# Side-chain changes in a nanobody against methionyl-tRNA formyltransferase

The target is methionyl-tRNA formyltransferase from an uncultured bacterium: MVLKTVNAIESNSYTSLPQNDSGSIKHAPKIFKETCEIIWSQSSEAVRNFIRGLSPHPAAWTSIHGKLFKIYLADIVTHEHPDDMRPGEYVTDNETFLHFRTNDGFIAVLELQPEGKKRLKVEDYFRGNKL

The starting nanobody, numbered sequentially along its chain: EVQLVESGGGLVQPGGSLRLSCAASGFTFDSDTAIGWVRRAPGKGEELVAYIFLQNDFTWYADSVKGRFTISADISKNTAYLQMNSLRVEDTAVYYCARIVFNDESDDIKFYWGQGTLVTVSS

Every structure and every effect on binding described here comes from computation, not from experiment.

## Ile109Tyr, Phe111Asn and Tyr112Val

Together, the CDR3 changes Ile109Tyr, Phe111Asn and Tyr112Val are predicted to destabilize the complex. Originally, Ile109 and Phe111 lie against target Ala28 and Phe32 and make backbone hydrogen bonds to the target, while Tyr112 meets target Ile25. Afterwards the binder shifts, and of the three only Asn111 even grazes the target. Lost nonpolar packing and backbone pairing probably both contribute. The starting design remains the baseline.

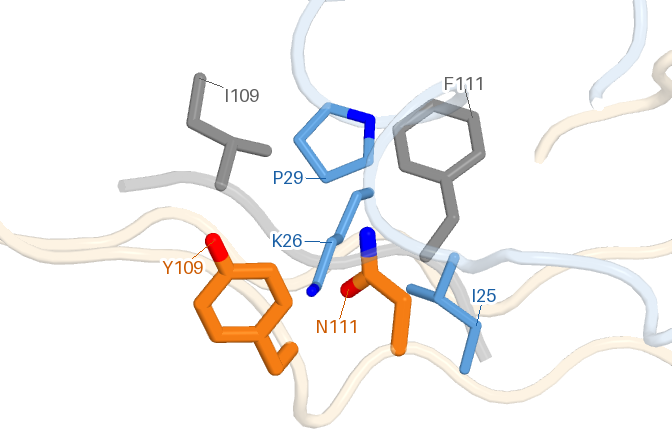
Phe111Asn and Ile109Tyr near target Ile25, Lys26 and Pro29, with the old binder overlaid on the new pose: old side chains gray, new ones orange, target residues blue. The close-ups each come from a single predicted structure, whose polar contacts are dashed; a bond that most other predictions lack is treated as absent in the text.

## Gly26Leu and Asp104Glu

Gly26Leu in CDR1 and Asp104Glu in CDR3 are predicted to stabilize the complex. Binder position 26 has no lasting contact either way, and Glu104, like the shorter aspartate, touches and hydrogen-bonds to target His57. The binder shifts, however, and its framework Glu46 gains hydrogen bonds to the backbone of target His27 and Ala28. This may explain the gain, though neither change can be credited alone. Both enter the baseline.

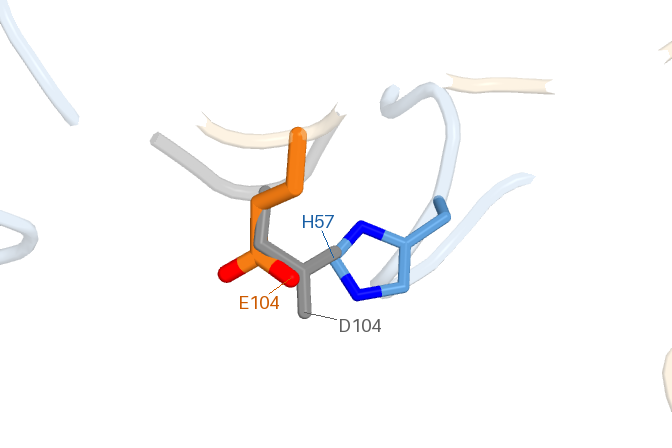
Asp104Glu beside target His57.

## Phe111Val

Phe111Val, in CDR3, is predicted to destabilize the complex. Valine keeps the contacts with target Ala28 and Pro29 but no longer reaches target Phe32. Being hydrophobic is apparently not enough: the larger ring spans all three residues. The baseline keeps Phe111.

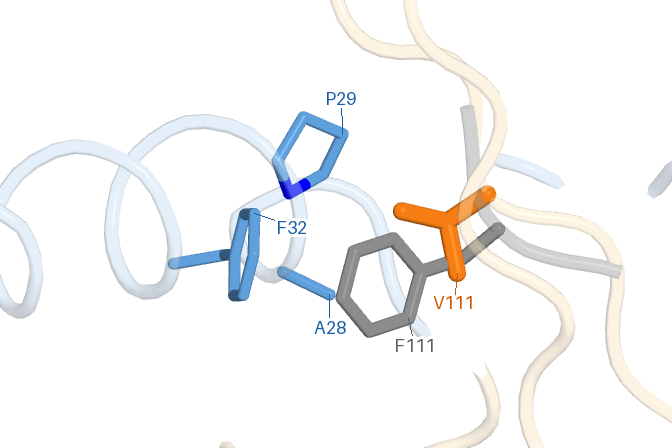
Phe111Val with target Ala28, Pro29 and Phe32.

## Phe53Tyr

The CDR2 change Phe53Tyr yields a complex predicted to be less stable. Phenylalanine nestles against target Phe32, Leu54 and Pro58, whereas tyrosine, in a shifted pose, only brushes target Gly53 and His57. A hydroxyl is costly to bury without a partner, which may be why this nonpolar patch favors Phe53.

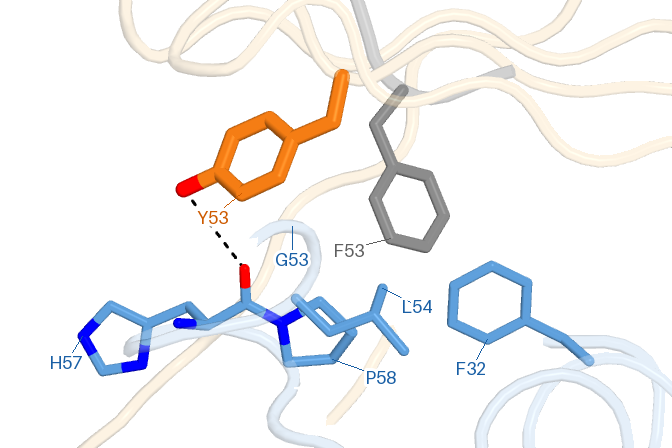
Phe53Tyr among target Phe32, Gly53, Leu54, His57 and Pro58.

## Tyr51Ser, Phe53Val and Phe58Ser

Combining Tyr51Ser, Phe53Val and Phe58Ser is predicted to destabilize the complex severely. In the baseline, these three CDR2 rings cover target Phe32, Thr35, Phe50, Gly53, Leu54 and Pro58. The variant cannot be placed reliably, so its contacts are unknown, but such small side chains would probably leave much of that surface uncovered.

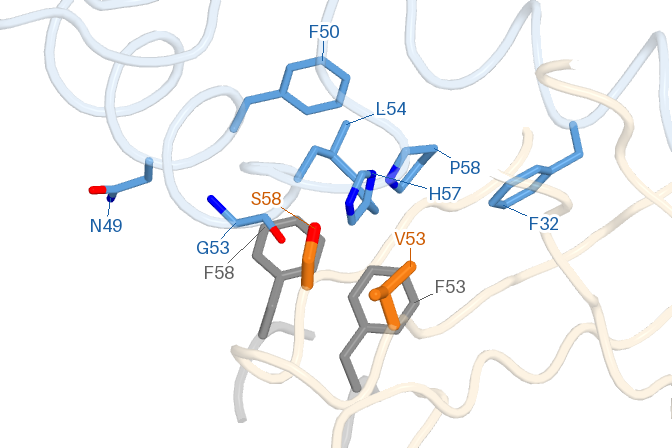
Phe53Val and Phe58Ser with target residues including Phe32, Phe50, Leu54 and Pro58.

## Tyr112Phe

Tyr112Phe leaves predicted stability about the same. In the current baseline this CDR3 residue has no persistent target contact, and it gains none on losing its hydroxyl, although the pose shifts. Tyr112 stays.

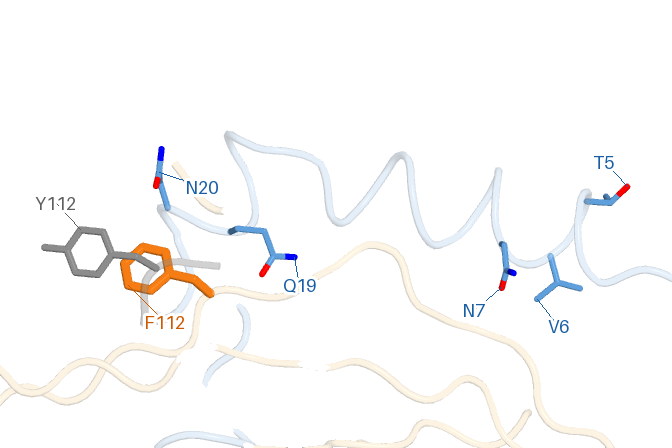
Tyr112Phe with target Thr5, Val6, Asn7, Gln19 and Asn20.

## Phe58Gln and Phe111Ile

Phe58Gln paired with Phe111Ile is predicted to destabilize the complex greatly. The binder gives up one ring resting on target Phe50, Gly53 and Leu54, and another on target Ala28, Pro29 and Phe32. No trustworthy pose emerges, perhaps because two separate packing patches are weakened at once.

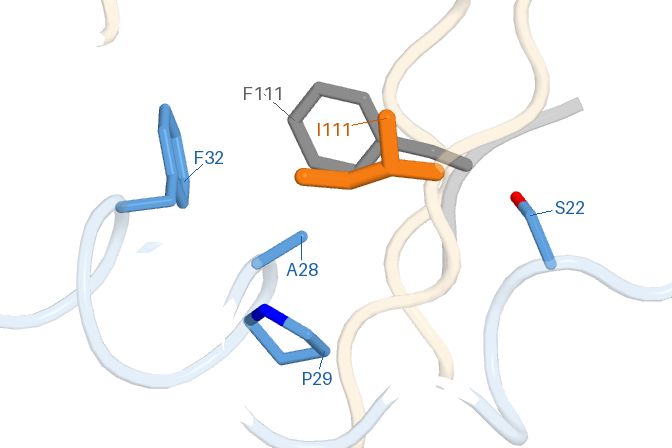
Phe111Ile with target Ser22, Ala28, Pro29 and Phe32.

## Tyr51Gln and Phe58Trp

For Tyr51Gln and Phe58Trp, both in CDR2, the prediction is strong destabilization. Yet glutamine preserves tyrosine's contact with target Phe32 and its hydrogen bond to target Thr35, while tryptophan meets the same residues as Phe58. The pose shifts and position 51 stops packing against that threonine, but the contacts do not readily explain so large an effect.

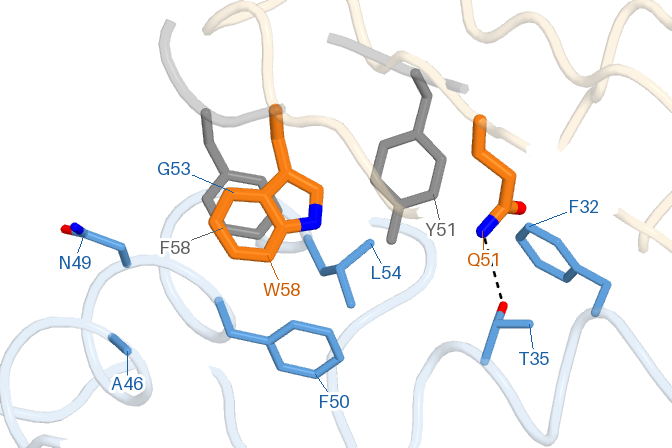
Tyr51Gln and Phe58Trp near target Phe32, Thr35, Phe50, Gly53 and Leu54.

## Phe58Trp, Phe111Asn and Tyr112Arg

Phe58Trp, Phe111Asn and Tyr112Arg are jointly predicted to destabilize the complex sharply, and the binder's placement becomes uncertain. Polar asparagine seems a poor substitute for the ring covering target Ala28, Pro29 and Phe32. Extra bulk near target Phe50, or the new charge at binder position 112, could also contribute.

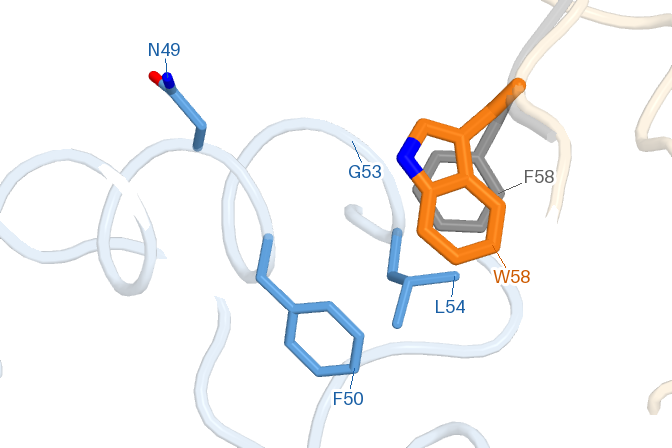
Phe58Trp with target Asn49, Phe50, Gly53 and Leu54.

## Phe58Thr, Phe102His and Phe111Met

With Phe58Thr, Phe102His and Phe111Met, the complex is predicted to be much less stable. All three original rings pack against the target, with Phe102 on target Phe32 and Pro58. Smaller, more polar or more flexible replacements plausibly fit less well, but there is no dependable pose to show how.

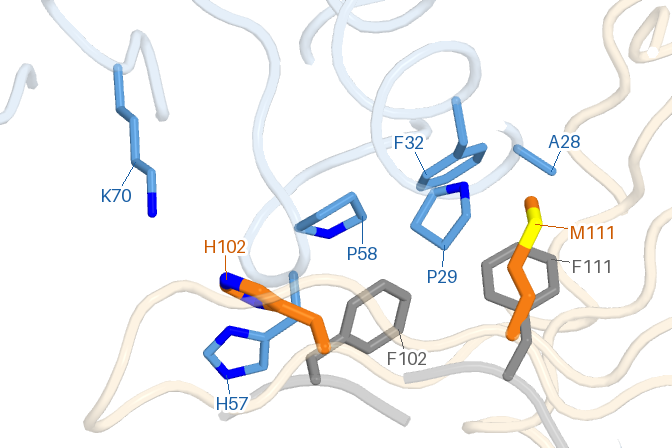
Phe102His and Phe111Met with target Ala28, Pro29, Phe32, His57 and Pro58.

## Tyr112Asn

Tyr112Asn is predicted neither to stabilize nor to destabilize the complex appreciably. The pose moves, but neither side chain holds a contact with the target. As with Tyr112Phe, the position appears tolerant, and the baseline is unchanged.

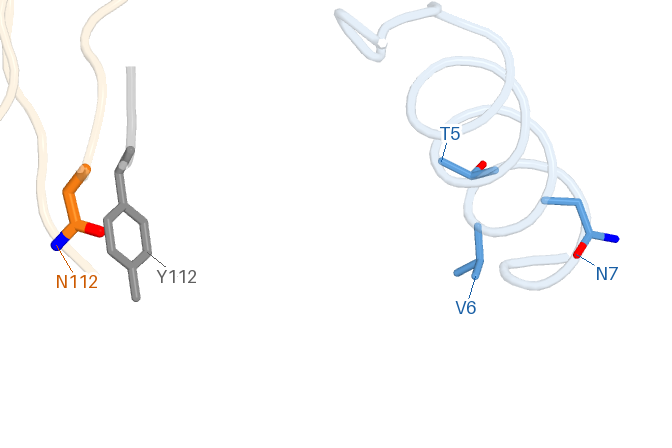
Tyr112Asn with target Thr5, Val6 and Asn7.

## Phe53Arg and Ile109Tyr

Phe53Arg with Ile109Tyr is predicted to destabilize the complex heavily. In a shifted pose, Arg53 hydrogen-bonds to the backbone of target Gly53 and His57 and still touches target Leu54, but loses target Phe32 and Pro58. Tyr109 trades target Pro29 for Pro58. The new hydrogen bonds apparently fail to repay the disrupted packing, though the two changes cannot be separated.

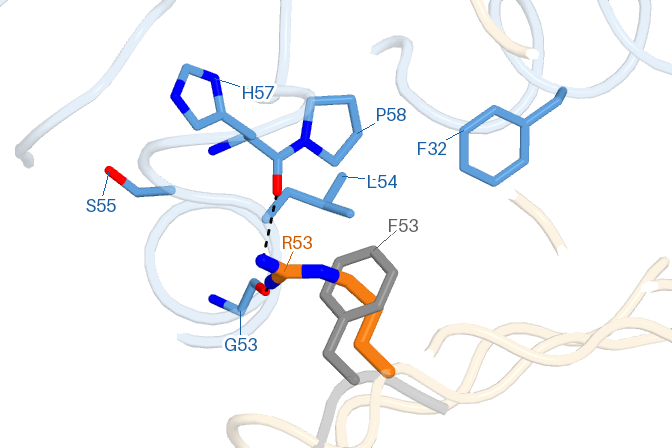
Phe53Arg among target Phe32, Gly53, Leu54, His57 and Pro58.

## Gln55Arg

Gln55Arg, in CDR2, is predicted to stabilize the complex. Glutamine makes no lasting contact, whereas arginine, with a shift in pose, hydrogen-bonds to the backbone of target Gly53, Leu54, Ser55 and His57. A target helix ends here, and its exposed carbonyl oxygens likely suit a long, positive side chain with several donors. Unlike Arg53, this arginine replaces no packing residue. It joins the baseline.

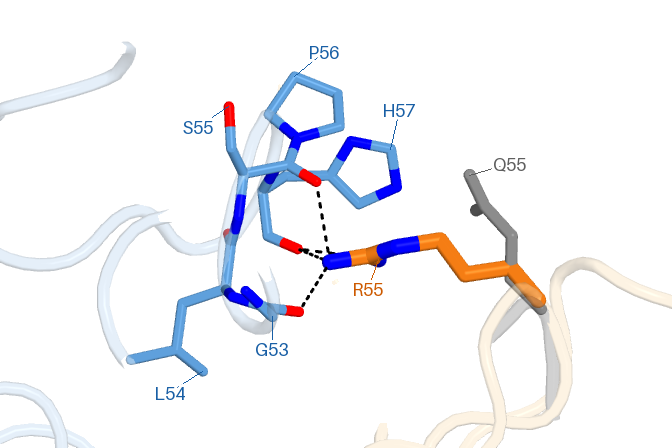
Gln55Arg beside the target segment from Gly53 to His57.

## Ala34Ile, Phe102Leu and Ser106Thr

Ala34Ile in CDR1, with Phe102Leu and Ser106Thr in CDR3, is predicted to stabilize the complex. Leu102 retains phenylalanine's contacts with target Phe32, His57 and Pro58, while binder positions 34 and 106 have no regular target partner before or after. As the binder shifts, its Ile109 gains target Pro29 and its Glu104 loses the hydrogen bond to target His57. These contacts offer no clear cause for the gain. All three changes carry forward.

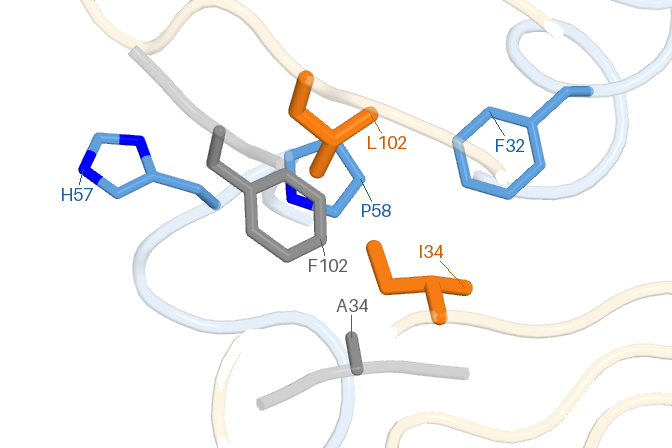
Phe102Leu and Ala34Ile with target Phe32, His57 and Pro58.

## Tyr51Ile, Ile109Leu and Phe111Ala

Tyr51Ile, Ile109Leu and Phe111Ala bring a large predicted destabilization. Ile51 loses target Thr35, having no hydroxyl to bond with it. Leu109 keeps only target Pro29, and Ala111 merely skims target Ile25. In the shifted pose, binder Arg40 also loses its salt bridge to target Asp21. Thinner packing around target Phe32 is probably part of the cost, and the baseline stands.

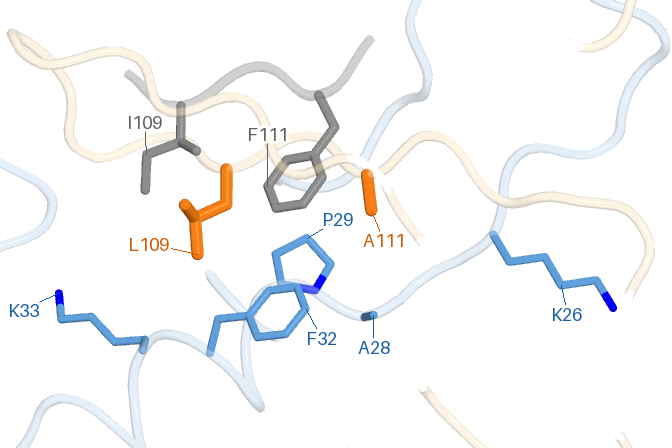
Ile109Leu and Phe111Ala near target Lys26, Ala28, Pro29, Phe32 and Lys33.

## Tyr51Lys, Arg55Leu and Phe111Met

The combination of Tyr51Lys, Arg55Leu and Phe111Met is predicted to destabilize the complex strongly. Lys51 still touches target Phe32 and hydrogen-bonds to target Thr35, but Leu55 cannot make arginine's bonds to the target backbone, and Met111 reaches only target Ala28. The binder shifts, and its Glu46 loses contacts too. Polar and nonpolar losses likely add up, and none of these changes is kept.

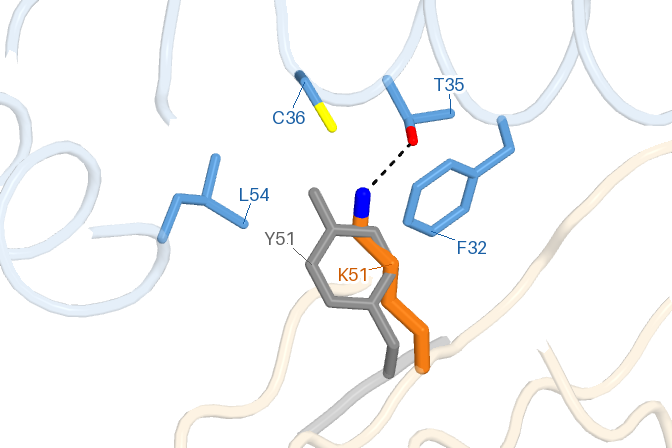
Tyr51Lys with target Phe32, Thr35, Cys36 and Leu54.

## The resulting design

The best design carries Gly26Leu, Ala34Ile, Gln55Arg, Phe102Leu, Asp104Glu and Ser106Thr. Its interface is modelled with confidence, and its complex is predicted to be far more stable than the starting one.

Its sequence is: EVQLVESGGGLVQPGGSLRLSCAASLFTFDSDTIIGWVRRAPGKGEELVAYIFLRNDFTWYADSVKGRFTISADISKNTAYLQMNSLRVEDTAVYYCARIVLNEETDDIKFYWGQGTLVTVSS

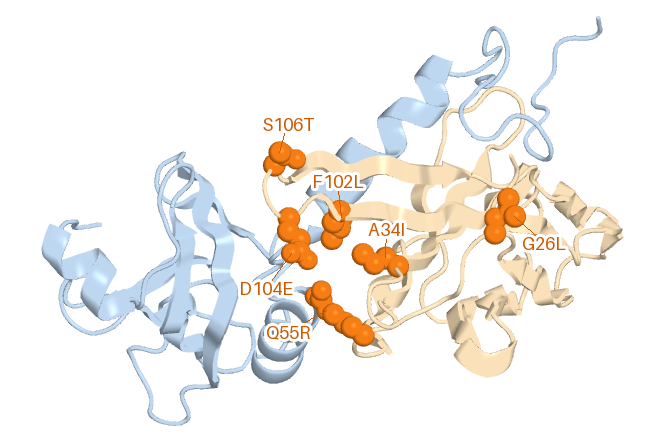
The whole final complex, with the target pale blue, the binder pale orange and side chains that differ from the start as orange spheres.

## What this target wants from a binder

The predictions favor a hydrophobic enclosure around target Phe32, built from binder Leu48, Tyr51, Phe53, Ile100, Leu102, Ile109 and Phe111. Single changes support phenylalanine at positions 53 and 111, whereas leucine can serve at 102. Tyr51, Ile109 and Phe58, which covers target Phe50 and Leu54, also look worth keeping, although they are only ever changed in combinations.

Around this core, the predictions favor polar side chains that reach the target backbone, most clearly binder Arg55. In the final model, framework Glu46 does so too, while binder Arg40 and Asp107 form salt bridges with target Asp21 and Lys70, respectively. Binder position 112 tolerates either phenylalanine or asparagine.

The predictions disfavor shrinking the binder's Phe111, adding polarity at its position 53, or stripping several interface rings at once. New hydrogen bonds appear most useful where they cost no existing packing.